The target is a DUF6985 domain-containing protein from Aquimarina.

Target sequence: MNSINSRIVGTLEQDEEFDEWWYGGNLKVSVLKNEELPVTFTGFIPEKDLSFIKEADNALENLTKIDDHETITYLVHKSCIDFVNKIEEEYRDEFQEFLDIKSKTDIWNYVSFNEIHVERRIWSDKDIYVSIKCNCEWEEEHGLQIVFRQGKMVTRISGIDGHITEADAYGKDDSEDYLLNQYNKSYC

Starting minibinder sequence: MFLDKEEYRKTLRELVEAMLDAKDEEEKRAIFREFYPLFGNVASLPFEVKRLYKILKRRRERRR

Predicted complex (target, then binder):
Amino acid sequence: MNSINSRIVGTLEQDEEFDEWWYGGNLKVSVLKNEELPVTFTGFIPEKDLSFIKEADNALENLTKIDDHETITYLVHKSCIDFVNKIEEEYRDEFQEFLDIKSKTDIWNYVSFNEIHVERRIWSDKDIYVSIKCNCEWEEEHGLQIVFRQGKMVTRISGIDGHITEADAYGKDDSEDYLLNQYNKSYC
Amino acid sequence: MFLDKEEYRKTLRELVEAMLDAKDEEEKRAIFREFYPLFGNVASLPFEVKRLYKILKRRRERRR
Repeated sequence: MNSINSRIVGTLEQDEEFDEWWYGGNLKVSVLKNEELPVTFTGFIPEKDLSFIKEADNALENLTKIDDHETITYLVHKSCIDFVNKIEEEYRDEFQEFLDIKSKTDIWNYVSFNEIHVERRIWSDKDIYVSIKCNCEWEEEHGLQIVFRQGKMVTRISGIDGHITEADAYGKDDSEDYLLNQYNKSYC
Repeated sequence: MFLDKEEYRKTLRELVEAMLDAKDEEEKRAIFREFYPLFGNVASLPFEVKRLYKILKRRRERRR
């Protein structure tokens, strides 16, 4: 059984079946009111990615410093409303509860948090992304993910769909990805 | 080579439904191995399979 060491979450143990999956300790996430969530490094092969652990540690440390609850709350609420507005009108009554939310902070009553994944985007920028995988009541089957490029700011909020950027999910260039553009203006 | 979000979700559901129909754990692993290349290196796939499997299993049990 192999292990690696993170400055942020301690020792991570390799999964017995999935070679690229590494389980670490918990991380307290200030932006989610100090929720403690287990951290997993995914898609990581040490001999193929010598800088992964250093970059992952930096991203996890950055995540703990994010304090913009209002922006993330707004984006999660907007994601819910956008989903409900796409439901055929004749079935939308089942989702009226979400349209009736008066305070956007109440959206969190409909969300539960599972775990944190740290992975490298293998196309385009090839940066480390940190995602918080969640359940949500408006989309049970696909859930919810909150994704932070390099842990510095949120760059995607969506149902879980196998992608960590909107650009990759829709087969588009990064220049068409609004939140990645905001990231580039701020940090590139 | 990379599935778009709609193809990803469809393929994931097909994988999990096939695993639920499997006779034993050995068959489940074989099914997973057969589907895995279709996803093109999705790092979080094991988590997503486990999550959806629990959801769909509960739904099947409620229909009985």

All structures and effects on binding described here are computed predictions, not measurements.

The first trial makes three replacements in the starting binder, the initial baseline: D4K, Y8T and F32M. Asp4 grazes the target's His163 and Ala169, Tyr8 lies against its Asp161 and Gly162, and Phe32 meets its Phe18. If these replacements are made, binding is predicted to be far poorer. Lys4 stays peripheral and Met32 still reaches Phe18, but Thr8 loses steady contact. Threonine may be too short to replace the ring, although its effect is not isolated.

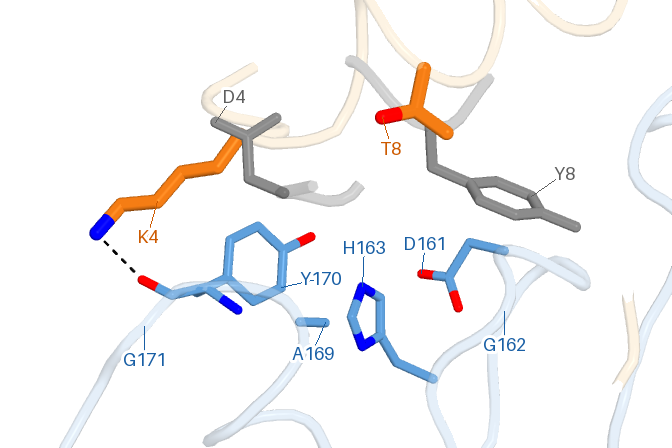
Y8T and D4K near the target's Asp161, Gly162, His163 and Ala169, with old side chains gray, new ones orange and target residues blue. Each close-up shows one of several predicted models, with close polar atoms joined by dashes; the discussion ignores those that don't recur across predictions.

The next trial combines L3I, K5E and K50A. Leu3 hydrogen-bonds through its backbone to the target's His163, Lys5 touches the target's Asp161 and hydrogen-bonds to its Tyr170, and Lys50 has no lasting partner. Against the baseline, this set loses on predicted binding by a wide margin. No reliable bound arrangement emerges, so any explanation is tentative, but Glu5 would bring a negative charge close to Asp161.

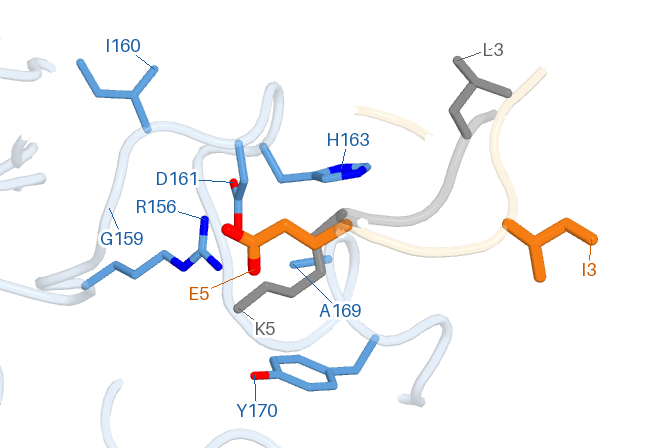
K5E and L3I, overlaid on the earlier design's position, near the target's Asp161, His163 and Tyr170.

R29E and R59E reverse two charges. Arg29 brushes the target's Glu17, while Arg59, in the binder's third helix, forms salt bridges with the target's Glu140 and Glu141. The predicted effect is strongly unfavorable for binding. Glu29 now sits near a like charge and Glu59 loses both bridges, suggesting that these acidic patches tolerate acidic partners poorly.

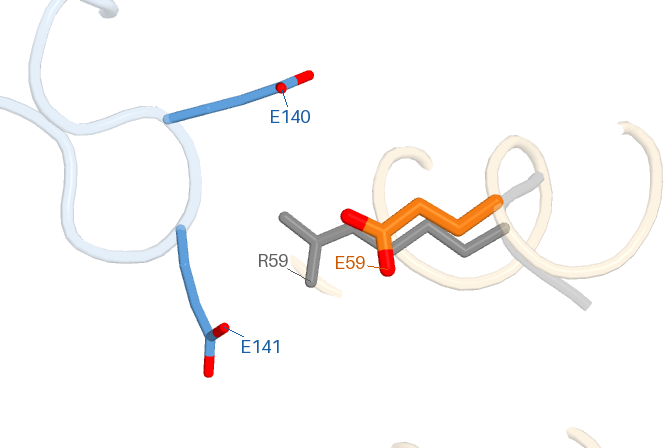
R59E beside the target's Glu140 and Glu141.

Y8F removes the hydroxyl from the first-helix ring that rests on the target's Asp161 and Gly162. This variant is predicted to bind more strongly than the baseline, and it takes over that role. Phe8 keeps both contacts, so the ring appears sufficient. Elsewhere, Ile55 gains contact with the target's Glu141 and Phe47 loses the target's Asn114, but these shifts do not clearly explain the gain.

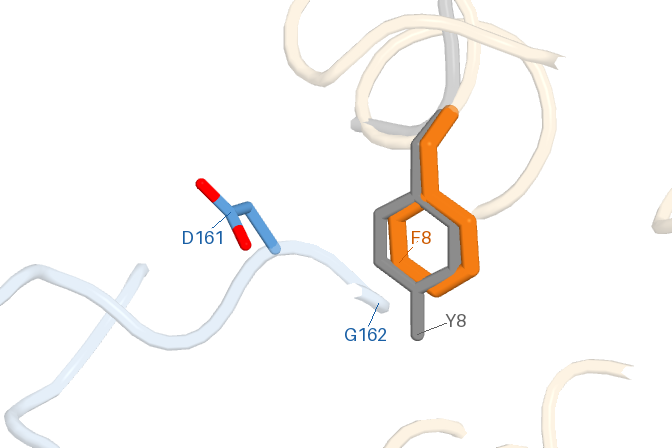
Y8F beside the target's Asp161 and Gly162.

F2Y and R51H come next. Phe2, in the binder's opening loop, touches the target's His163, Asp168 and Gly171. Arg51, in the third helix, hydrogen-bonds to the target's Asn135 and the backbone of its Glu140 and Glu141. The binder's modelled hold is neither tighter nor looser, and the baseline stands. Tyr2 adds hydrogen bonds to the backbone of Asp168 and Gly171, whereas the shorter His51 keeps only the bond to Glu140. A gain and a loss may be cancelling.

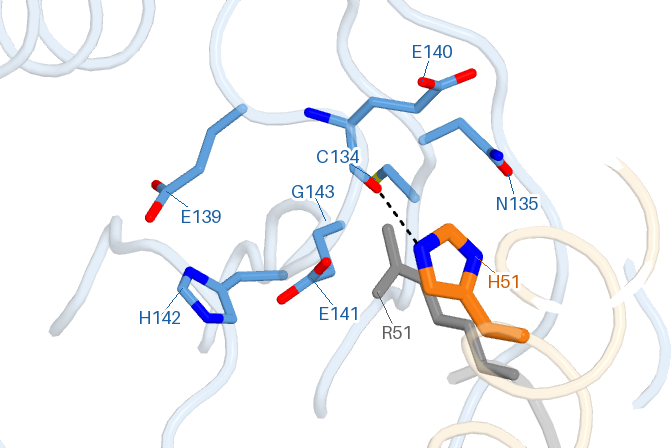
R51H near the target's Asn135, Glu140 and Glu141.

R9L and F47V alter the first and third helices. Arg9 leans on the target's His142, and Phe47 spans its Trp21, Glu115, His117 and Lys133. With both replacements, binding is expected to be much poorer. Leu9 keeps His142 and also touches the target's Asp161, but Val47 reaches only Trp21 and His117. Valine probably covers too little of this broad patch, though the two effects are not separated here.

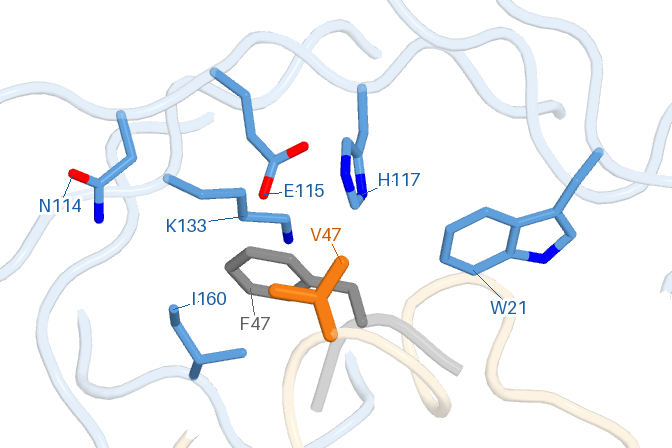
F47V among the target's Trp21, Glu115, His117 and Lys133.

Another trial joins F8Y, A43P and E48Q. Phe8 covers the target's Asp161 and Gly162. Ala43, in a loop, touches the target's Thr42 and Glu119 and makes a backbone hydrogen bond to its Trp21. Glu48 meets the target's Ile160 and hydrogen-bonds to its Gly162 backbone. Against the baseline, the trio loses on computed binding. Tyr8 and Pro43 preserve the old contacts, and Gln48 bonds to the backbone of the target's His142 instead of Gly162. Undoing Y8F or stiffening the loop might contribute, but the contacts identify no clear cause.

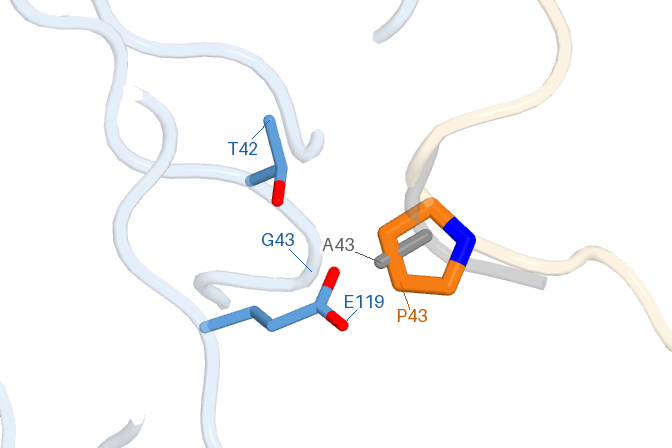
A43P near the target's Thr42, Gly43 and Glu119.

F2Y returns, paired with E48D. Phe2 lies along the target's His163, Asp168 and Gly171, and Glu48 engages its Ile160 and Gly162. The computed effect is favorable for binding, and both replacements enter the baseline. Tyr2 keeps the ring contacts and again bonds to the backbone of Asp168 and Gly171, while the shorter Asp48 only skims Ile160. The added hydrogen bonds are a plausible source of the gain, but a contribution from Asp48 cannot be excluded.

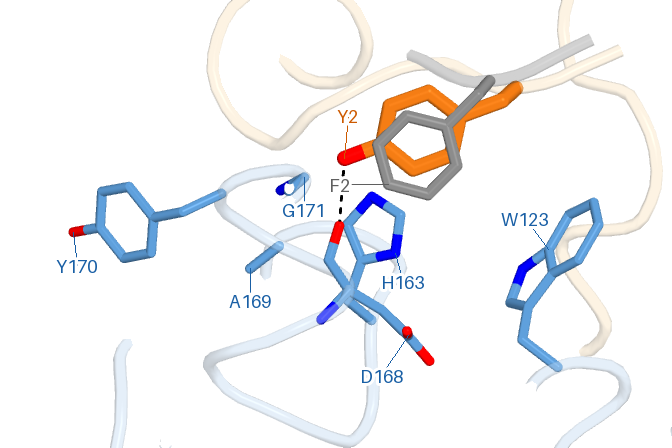
F2Y near the target's His163, Asp168 and Gly171.

L3F enlarges a loop residue whose link to the target is a backbone hydrogen bond with His163. The variant is predicted to bind more weakly than the baseline. Phe3 retains that bond but finds no new partner. Among other shifts, Lys5 loses its hydrogen bond to the target's Tyr170 and Arg9 loses contact with the target's Asp161, so the extra bulk may unsettle neighboring residues.

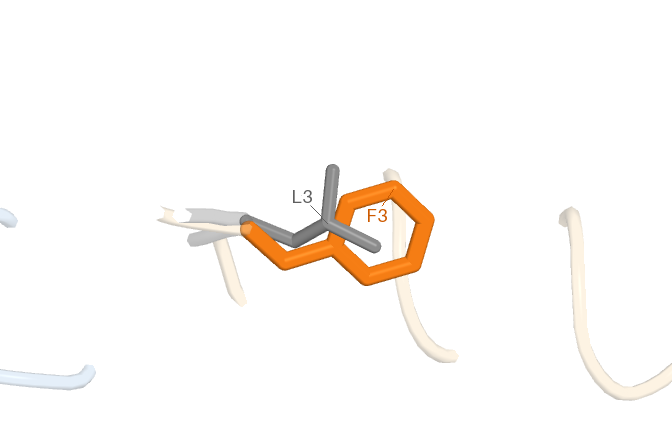
L3F, with no target residue close enough to be drawn.

R29L, R51Q and R59T remove three arginines. Arg29 lies at the edge of the target's Glu17, Arg51 bonds to the target's Asn135 and the backbone of its Glu140 and Glu141, and Arg59 pairs with those two glutamates. The predicted hold is far looser. The complex cannot be modelled with confidence, but losing so much positive charge opposite acidic residues is a reasonable explanation.

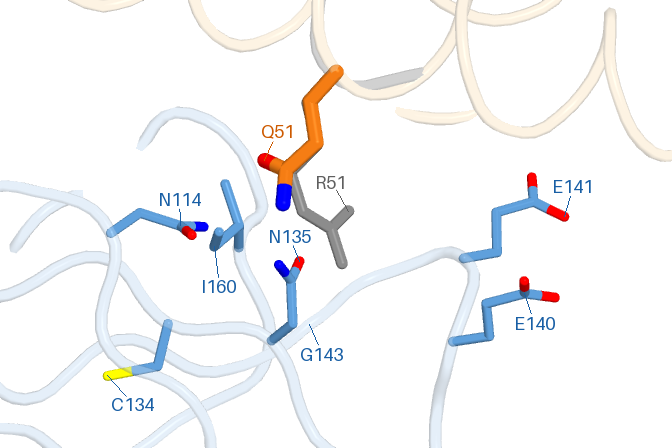
R51Q, overlaid on the earlier design's position, near the target's Asn135, Glu140 and Glu141.

F8Y is tried again, with F47Y and I55V. Phe8 sits on the target's Asp161 and Gly162, Phe47 on its Trp21, Glu115, His117 and Lys133, and Ile55 on its Glu140 and Glu141. If all three are made, binding is predicted to be better, so this design becomes the baseline. Tyr47 keeps the whole patch and adds a hydrogen bond to the target's Asn114. Tyr8 makes the same contacts as Phe8, Val55 retains only Glu140, and Arg62 gains a salt bridge to Glu140. The new polar contacts may outweigh any cost of restoring Tyr8, though no single replacement can take the credit.

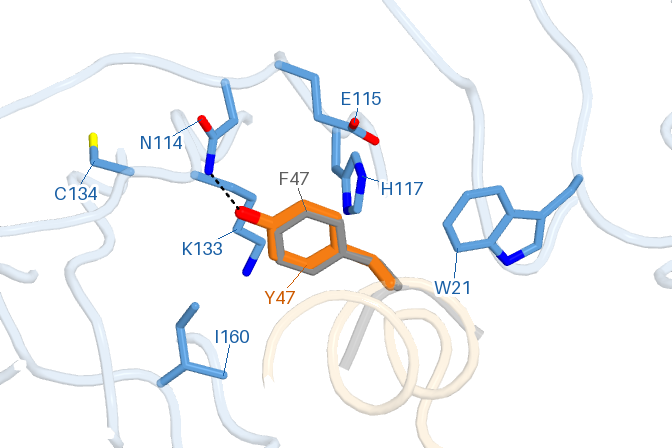
F47Y among the target's Trp21, Asn114, Glu115, His117 and Lys133.

R9L is now made alone. In this baseline, Arg9 touches the target's His142 and Asp161 and hydrogen-bonds to its Ile160 backbone. The variant ties on modelled binding and is not kept. Leu9 preserves both surface contacts without the hydrogen bond, so the charge seems dispensable. This points to F47V as the main liability in the earlier pair, although the baseline has since changed.

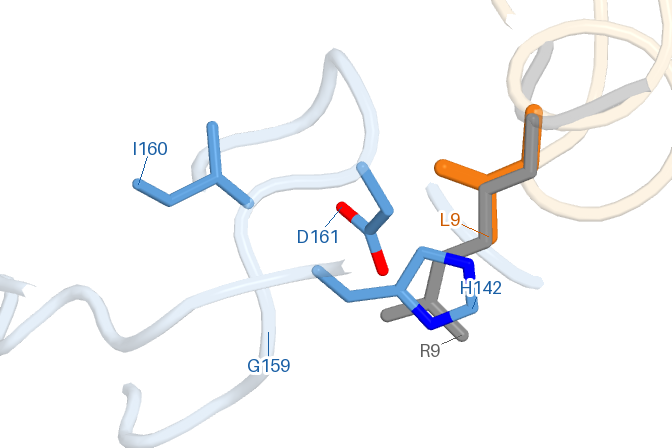
R9L near the target's His142, Ile160 and Asp161.

A43T is paired with R62K. Ala43 contacts the target's Trp21, Thr42 and Glu119, and Arg62 forms a salt bridge with its Glu140. The predicted effect is neutral for binding, leaving the baseline unchanged. Thr43 adds hydrogen bonds to Thr42 and Glu119, while Lys62 has no steady partner. The effects may offset each other, or both may be small.

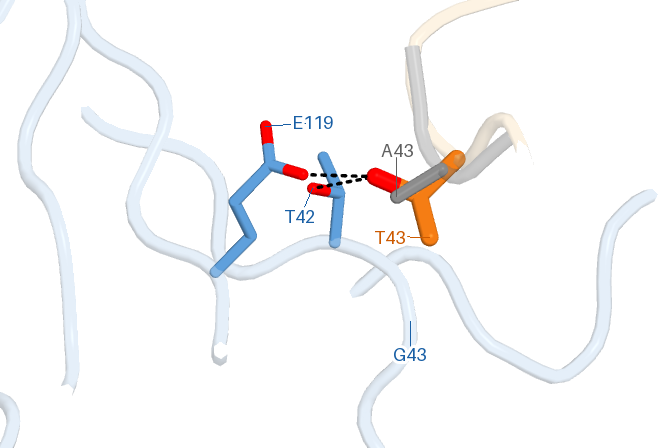
A43T near the target's Thr42, Gly43 and Glu119.

D4N, K5A and L52R follow. Asp4 lightly touches the target's His163 and Ala169. Lys5 contacts the target's Asp161, Ala169 and Tyr170, hydrogen-bonding to the last two, and Leu52 rests against the target's Glu141. This variant is expected to bind on par with the baseline, which stays. Asn4 remains marginal, Ala5 loses the bond to Tyr170 but keeps the backbone bond to Ala169, and Arg52 forms a salt bridge with Glu141. Lysine thus appears nonessential at position 5, though Arg52 could be compensating.

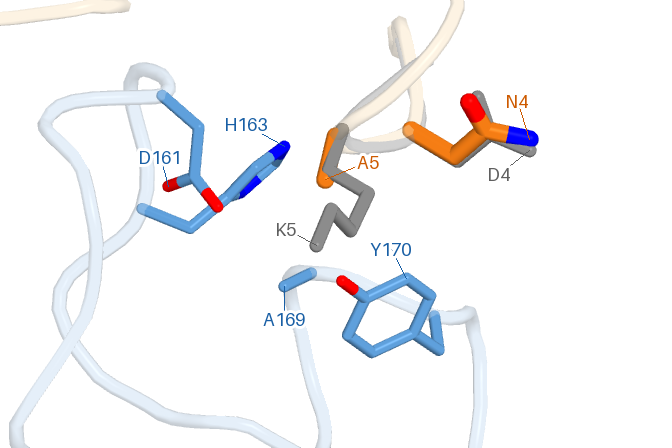
K5A and D4N near the target's Asp161, His163, Ala169 and Tyr170.

M19Q and S44G alter a first-helix methionine with no regular target contact and a third-helix serine that grazes the target's Trp21, His117 and Lys133. The modelled hold is essentially unchanged, and neither replacement is kept. Gln19 stays out of contact and Gly44 just reaches Trp21, consistent with both positions contributing little.

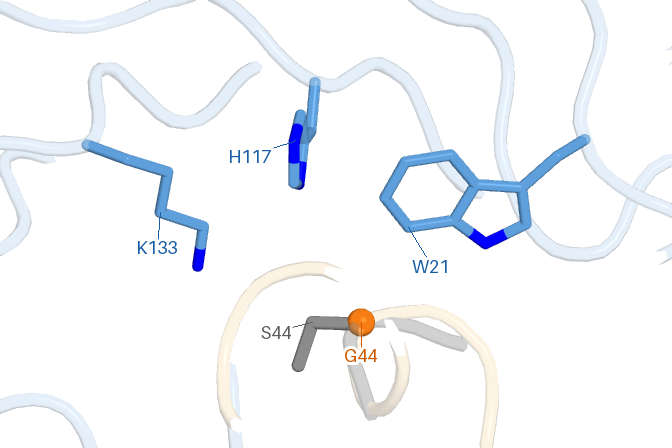
S44G near the target's Trp21, His117 and Lys133.

The best design overall is the baseline established by F8Y, F47Y and I55V. It differs from the start by F2Y, E48D, F47Y and I55V, with position 8 back at tyrosine. It is predicted to bind far better than the starting design, through a confidently modelled interface.

Final sequence: MYLDKEEYRKTLRELVEAMLDAKDEEEKRAIFREFYPLFGNVASLPYDVKRLYKVLKRRRERRR

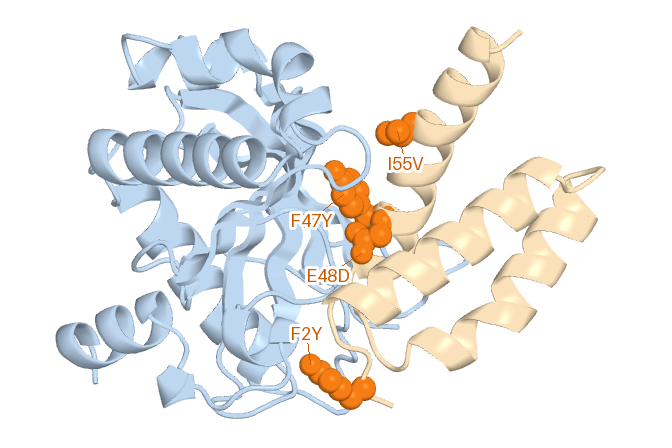
The final complex, with the target pale blue, the binder pale orange and the side chains that differ from the start as orange spheres.

The predictions favor aromatic rings at three binder positions. Tyrosine suits position 2, where it can bond to the backbone of the target's Asp168 and Gly171, and position 47, where it covers the target's Trp21, Glu115, His117 and Lys133 and bonds to Asn114. Position 8, over the target's Asp161 and Gly162, accepts either phenylalanine or tyrosine, with phenylalanine ahead in the only direct comparison.

They also favor arginines facing the target's Glu140 and Glu141, particularly at binder positions 51 and 59, with Arg13 and Arg62 adding salt bridges. The shorter Asp48 and Val55 fit within improved designs, and positions 9, 19 and 44 appear tolerant. The changes to avoid are phenylalanine at position 3 and, on the evidence of combined replacements, small side chains at 8 or 47, acidic ones at 5, 29 or 59, and the removal of several arginines at once.